# A helical minibinder against a DUF2808 domain protein

The target was a DUF2808 domain-containing protein from *Aphanocapsa feldmannii*.

Target sequence: MKRAVAGLCLGMLVLWGPLSEGLEALEQSGVFQFRWKPDKEFQMLDYNVKSSEPEAKNKLLLKMEPLSGKVDALRVSIPEAFHDNNGKIYADTILIKLDCSRPAGQLSKTTCASELPVEVVISEDLAFISILPERLIDPEENVAIELELVNPEIGIFQFNAFVREAGGSLHDYQGSWLFDVNPM

Its binding site combined a long loop, rich in aromatic and charged residues, with neighbouring strands and the end of the chain. The binder was a helical protein of 71 residues that met this surface mainly through its first and third helices.

Starting binder sequence: MSLREMPYEDPDRFLIEIVDLLEEDKAEAVEYLLDYYDENKSDPENNLFRVVRHMLVEALGERAREVLASR

All structures and all effects of sequence changes described here were computed, not measured. Each design made one replacement in the template, meaning the best binder so far, and was carried forward only if it improved on that template.

## 1. Glutamate in place of Asp20

With glutamate in place of Asp20, in the first helix, the binder was predicted to bind tighter than the starting template. Neither residue made a steady contact with the target, so the interface did not explain the gain. Glutamate generally suits a helix better than aspartate, which may have helped. This design became the template.

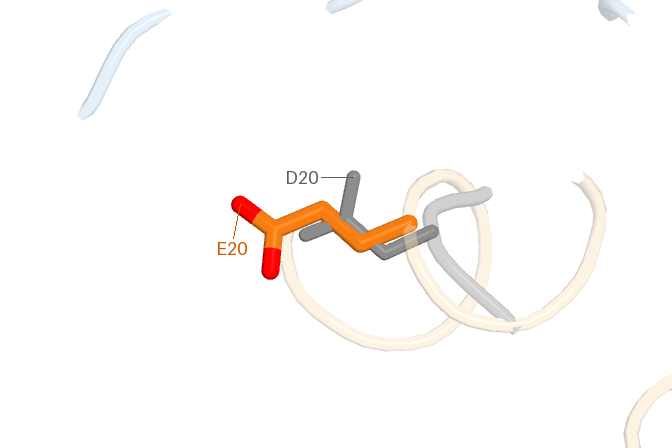
Glutamate (orange) in place of Asp20 (gray), with no target residue (blue in these close-ups) near enough to be drawn. In every panel, a dashed line is a polar contact in that particular model; only those that persist from model to model count as bonds in the text.

## 2. Serine in place of His54

Serine in place of His54, in the third helix, made the modelled binder less sticky. The histidine had lain against the target's Phe34, Gly155, Ile156, Asp180 and Asn182, hydrogen bonding to Asp180. Serine formed hydrogen bonds to both Asp180 and Asn182 but packed only against Ile156. The extra bond apparently could not compensate for the surface the ring had covered.

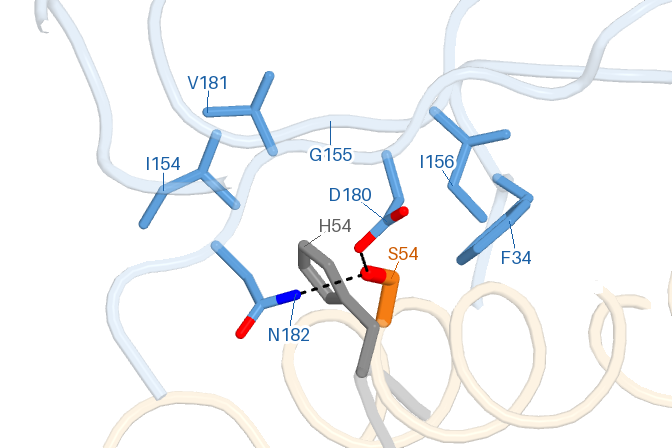
Serine in place of His54, near the target's Phe34, Ile156, Asp180 and Asn182.

## 3. Glutamine in place of His54

The complex with glutamine in place of His54 was predicted to hold less tightly than the template's. Glutamine reached the target's Phe34 and hydrogen bonded to Asn182, but gave up Gly155, Ile156 and Asp180. A flexible polar chain seemed a poor substitute for a flat ring, even with a new salt bridge between binder Arg50 and target Asp180.

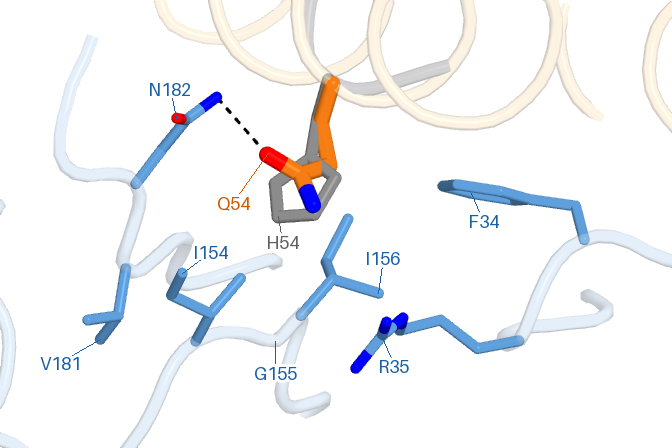
Glutamine in place of His54, near the target's Phe34, Ile156 and Asn182.

## 4. Glutamate in place of Asn47

Glutamate in place of Asn47, early in the third helix, gave far weaker predicted binding. The asparagine had rested against the target's Asp46 and Tyr47, hydrogen bonding to the tyrosine's backbone. Glutamate bonded to the backbone of target Leu178 instead and brought a negative charge close to Asp46. Repulsion and the loss of the original bond probably both contributed.

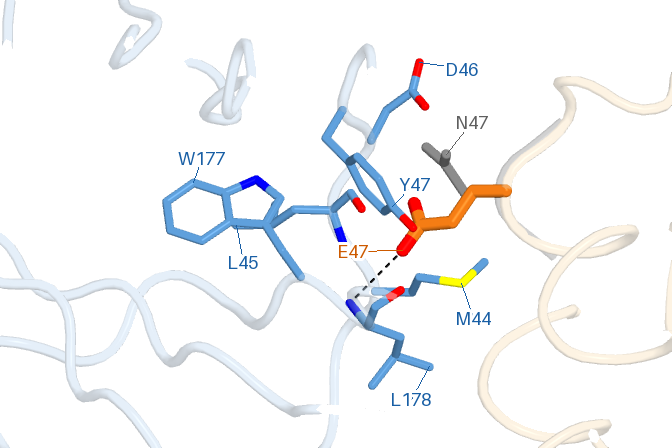
Glutamate in place of Asn47, near the target's Asp46, Tyr47 and Leu178.

## 5. Glutamine in place of Arg50

Glutamine in place of Arg50, one turn further along, left the modelled binder about as sticky as before. Both side chains lay against the target's Asp180, and glutamine added a hydrogen bond to target Tyr47. The arginine had formed no steady salt bridge in the template, which may be why its charge was dispensable. The template kept Arg50.

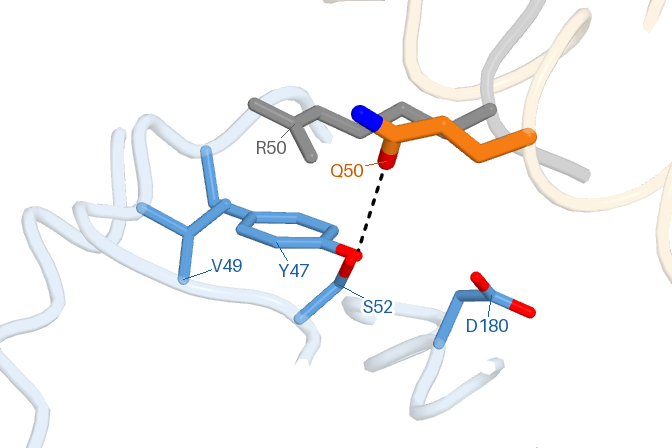
Glutamine in place of Arg50, near the target's Tyr47 and Asp180.

## 6. Leucine in place of Asp12

The complex with leucine in place of Asp12, in the first helix, was predicted to be far weaker. Aspartate had touched the target's Gln43 and hydrogen bonded to the backbone of Met44. Leucine, whose side chain cannot form such a bond, met only target Phe42. The binder shifted, and its Leu15 and Val19 lost contacts with the loop, suggesting that the bond had helped seat the helix.

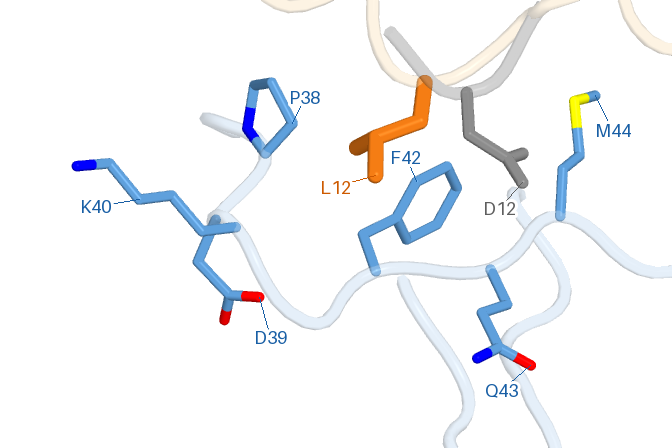
Leucine in place of Asp12, near the target's Phe42, Gln43 and Met44.

## 7. Histidine in place of Asp12

Histidine in place of Asp12 was also predicted to bind far more weakly than the template. Like leucine, it settled against the target's Phe42 and lost both Gln43 and the bond to the Met44 backbone. Polarity alone seemed insufficient, perhaps because the bulky ring could not bring its nitrogens into position.

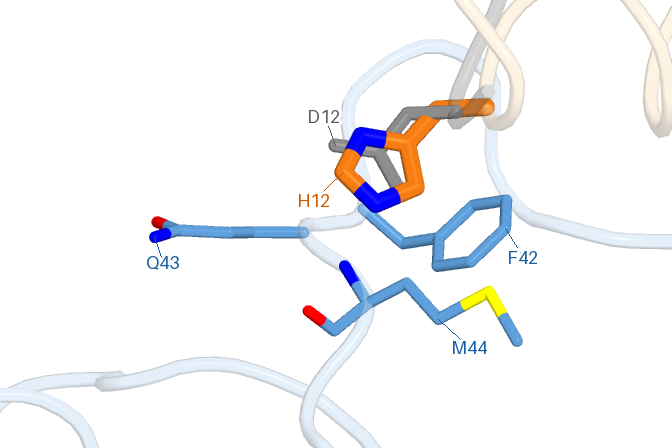
Histidine in place of Asp12, near the target's Phe42, Gln43 and Met44.

## 8. Arginine in place of Met55

Arginine in place of Met55, in the third helix, left the binder far less sticky in the prediction. Both residues packed against the target's Phe34, but arginine placed a positive charge near target Arg35. Binder Val19, Leu22 and Glu23 also lost contacts with the loop. A charge in this hydrophobic spot, beside a like charge, probably unsettled the neighbouring helix as well.

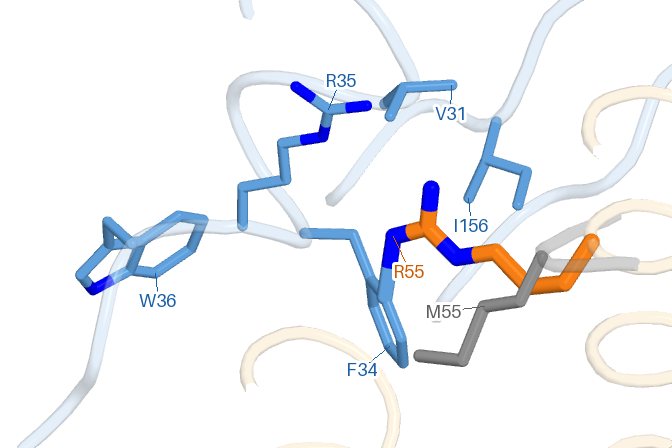
Arginine in place of Met55, near the target's Phe34, Arg35 and Trp36.

## 9. Threonine in place of Glu23

The complex with threonine in place of Glu23, late in the first helix, was predicted to hold less tightly. Glutamate had touched the target's Gln33 and formed a salt bridge with Lys37, whereas the short, neutral threonine found no steady partner. The binder shifted, and its Glu58 lost a salt bridge to target Arg35. Losing both ion pairs plausibly loosened its hold on the loop.

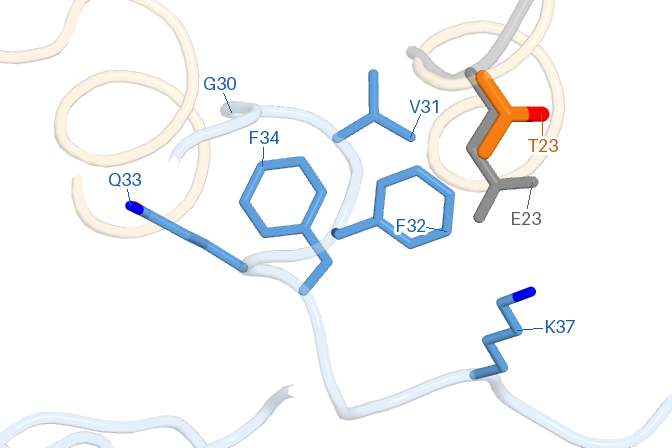
Threonine in place of Glu23, near the target's Gln33 and Lys37.

## 10. Glutamine in place of Glu23

Glutamine in place of Glu23 gave weaker predicted binding than the template. It hydrogen bonded to the backbone of the target's Phe34 but left Gln33 and Lys37. Since glutamine has nearly the shape of glutamate, the result pointed to the negative charge as the useful feature.

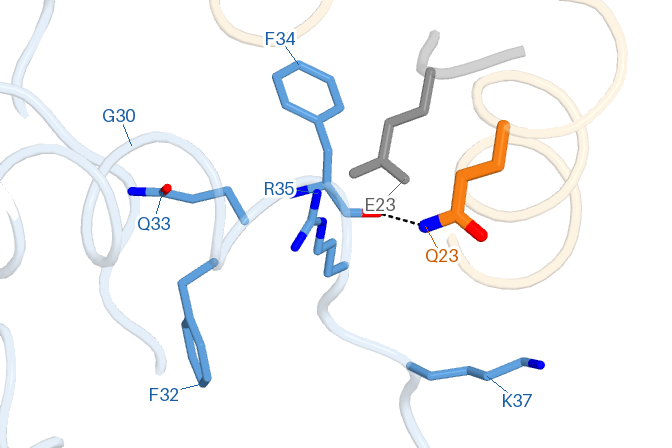
Glutamine in place of Glu23, near the target's Phe34 and Lys37.

## 11. Isoleucine in place of Leu48

Isoleucine in place of Leu48, in the third helix, made the modelled binder neither more nor less sticky. Leucine had only grazed the target's Met44, and isoleucine sat more firmly against it. This modest hydrophobic contact appeared to tolerate either shape, and the template retained leucine.

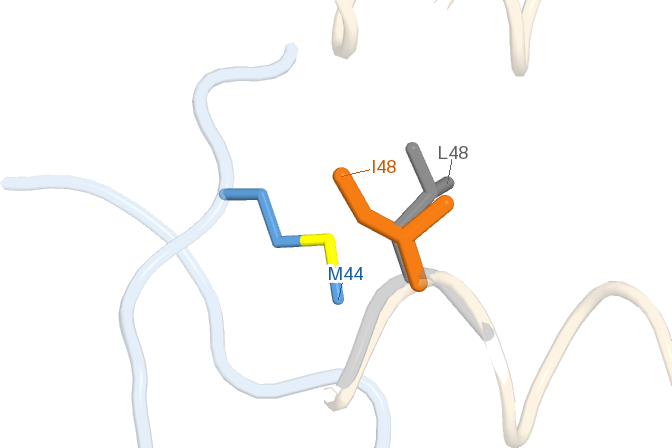
Isoleucine in place of Leu48, beside the target's Met44.

## 12. Leucine in place of Ala59

The complex with leucine in place of Ala59, late in the third helix, was expected to hold less tightly. Alanine had packed against the target's Phe32. Leucine lost that contact, making only a backbone hydrogen bond to target Ser29. Binder Leu22 and Lys26 also parted from Phe32, and Glu58 lost its salt bridge. The larger side chain probably crowded the space where the phenylalanine had rested.

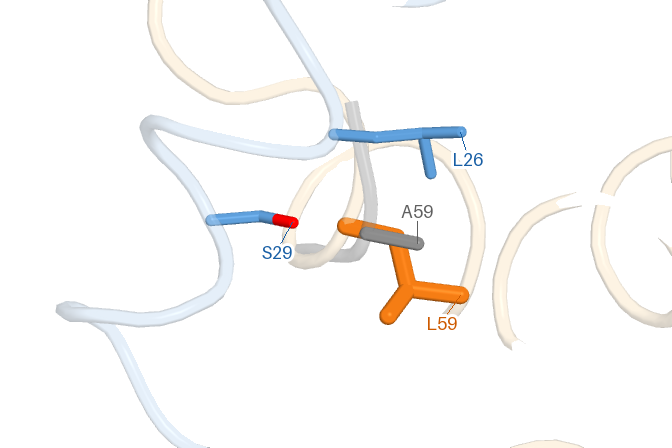
Leucine in place of Ala59, with the old binder laid onto the new pose, near the target's Leu26 and Ser29.

## 13. Serine in place of Asp12

Serine in place of Asp12 was predicted to bind tighter than the template. It preserved the hydrogen bond to the backbone of target Met44 and the contact with Gln43, while adding Phe42. Binder Leu15 and Leu48 now packed against Met44, and Ile16 against Phe42. Unlike leucine and histidine, this small residue kept the bond, and it seemingly let its hydrophobic neighbours settle closer. The design became the template, carrying both Ser12 and Glu20.

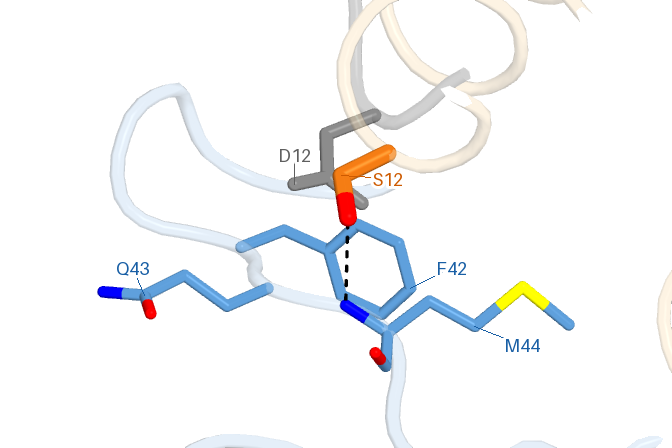
Serine in place of Asp12, near the target's Phe42, Gln43 and Met44.

## 14. Isoleucine in place of Leu15

Isoleucine in place of Leu15, in the first helix, made the binder less sticky in the prediction. It kept leucine's contacts with the target's Trp36, Phe42 and Met44 and even added Leu178. However, binder Val19 traded Trp36 for Phe34, while Met55 lost Trp36 and His54 lost Phe34. Branching closer to the backbone may have disturbed the fit around these aromatic rings.

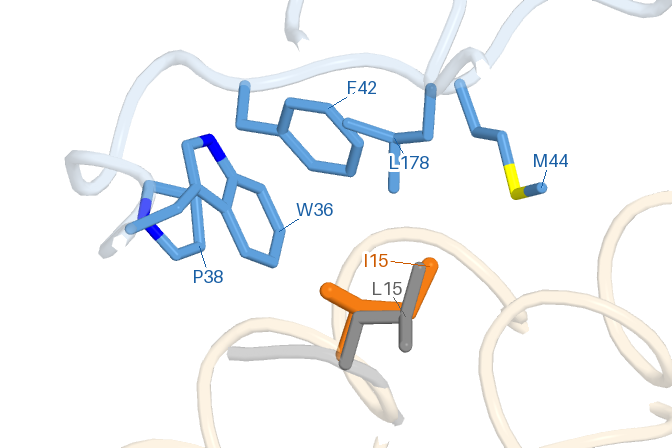
Isoleucine in place of Leu15, near the target's Trp36, Phe42, Met44 and Leu178.

## 15. Tyrosine in place of His54

The complex with tyrosine in place of His54 was predicted to hold about as tightly as the template's. Tyrosine retained the target's Phe34, Gly155, Ile156 and Asn182, added Arg35 and Ile154, and exchanged the hydrogen bond to Asp180 for one to the Gly155 backbone. Set beside serine and glutamine, this suggested that a ring spanning the patch mattered more than any particular bond. Histidine stayed.

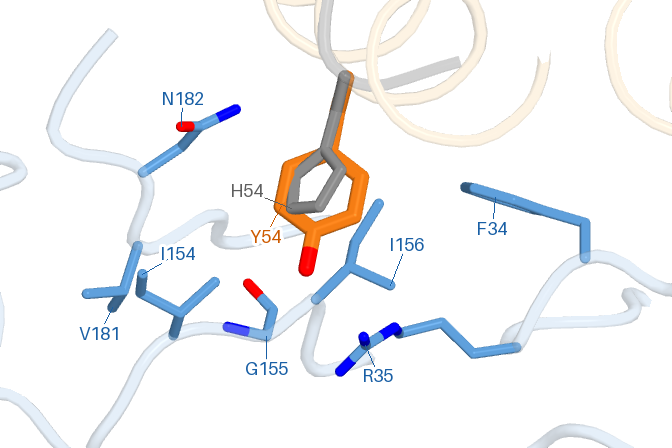
Tyrosine in place of His54, near the target's Phe34, Arg35, Gly155 and Ile156.

## 16. Glutamate in place of Val19

Glutamate in place of Val19, in the first helix, gave far weaker predicted binding. Valine had nestled against the target's Trp36, Lys37 and Pro38. Glutamate kept only Pro38 and formed a salt bridge with Arg35. Binder Leu15 also lost Met44, and Leu22 and Lys26 lost Phe32. The new ion pair apparently could not repay the lost hydrophobic packing.

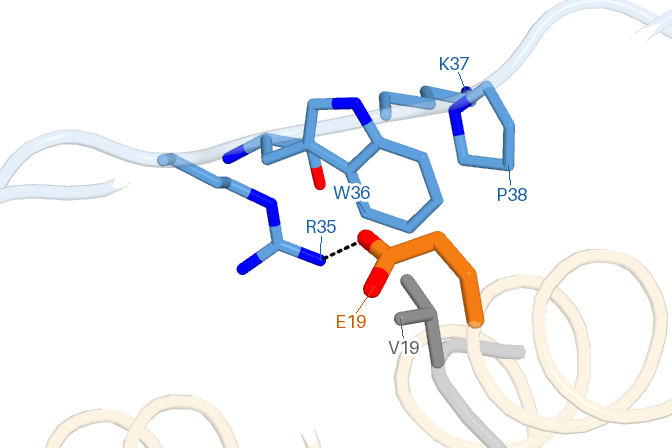
Glutamate in place of Val19, near the target's Arg35, Trp36, Lys37 and Pro38.

## 17. Tryptophan in place of Glu23

Tryptophan in place of Glu23 made the modelled binder less sticky. Its ring lay against the target's Arg35, but the salt bridge to Lys37 disappeared, the binder shifted, and its Glu58 no longer paired with Arg35. As with threonine and glutamine, removing the acid was the likely cost.

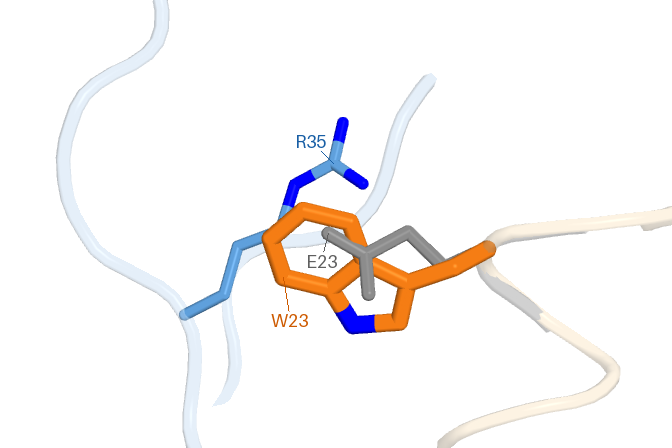
Tryptophan in place of Glu23, with the old binder laid onto the new pose, beside the target's Arg35.

## The best binder and what the target wants

Design 13 was the best overall, combining glutamate in place of Asp20 with serine in place of Asp12. It was predicted to bind far more tightly than the starting binder, with a confidently modelled interface.

Final binder sequence: MSLREMPYEDPSRFLIEIVELLEEDKAEAVEYLLDYYDENKSDPENNLFRVVRHMLVEALGERAREVLASR

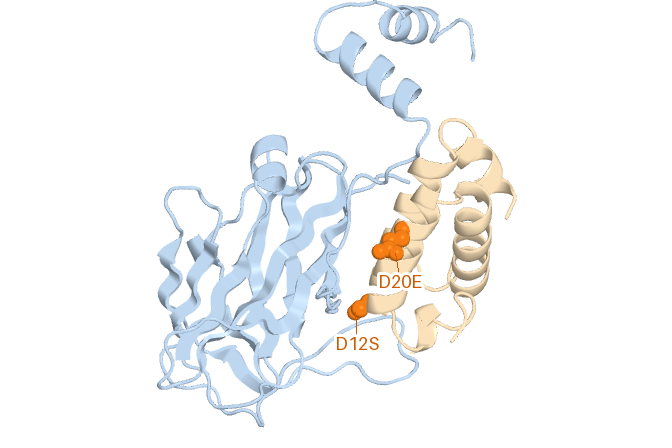
The final complex, with the target pale blue, the binder pale orange and the side chains that differ from the start as orange spheres.

The predictions favored hydrophobic packing against the target's loop, supplied by binder Leu15, Val19 and Met55 around Phe34, Trp36, Phe42 and Met44, with a small residue at 59 leaving room for Phe32. Binder position 54 did best with a ring, histidine or tyrosine, across the target's Gly155 and Ile156.

Around that core, they favored a small hydrogen-bonding residue at binder position 12, preferably serine, for the target's Met44 backbone, asparagine at 47 for the Tyr47 backbone, and glutamate at 23 for Lys37. Glutamate was also preferred at 20, away from the target, while 48 and 50 tolerated the conservative changes tried.

The things to avoid, by these predictions, were bulk at binder positions 12 and 59, charge at 19 and 55, isoleucine at 15, an acid beside the target's Asp46, and any new contact bought by disrupting the existing fit.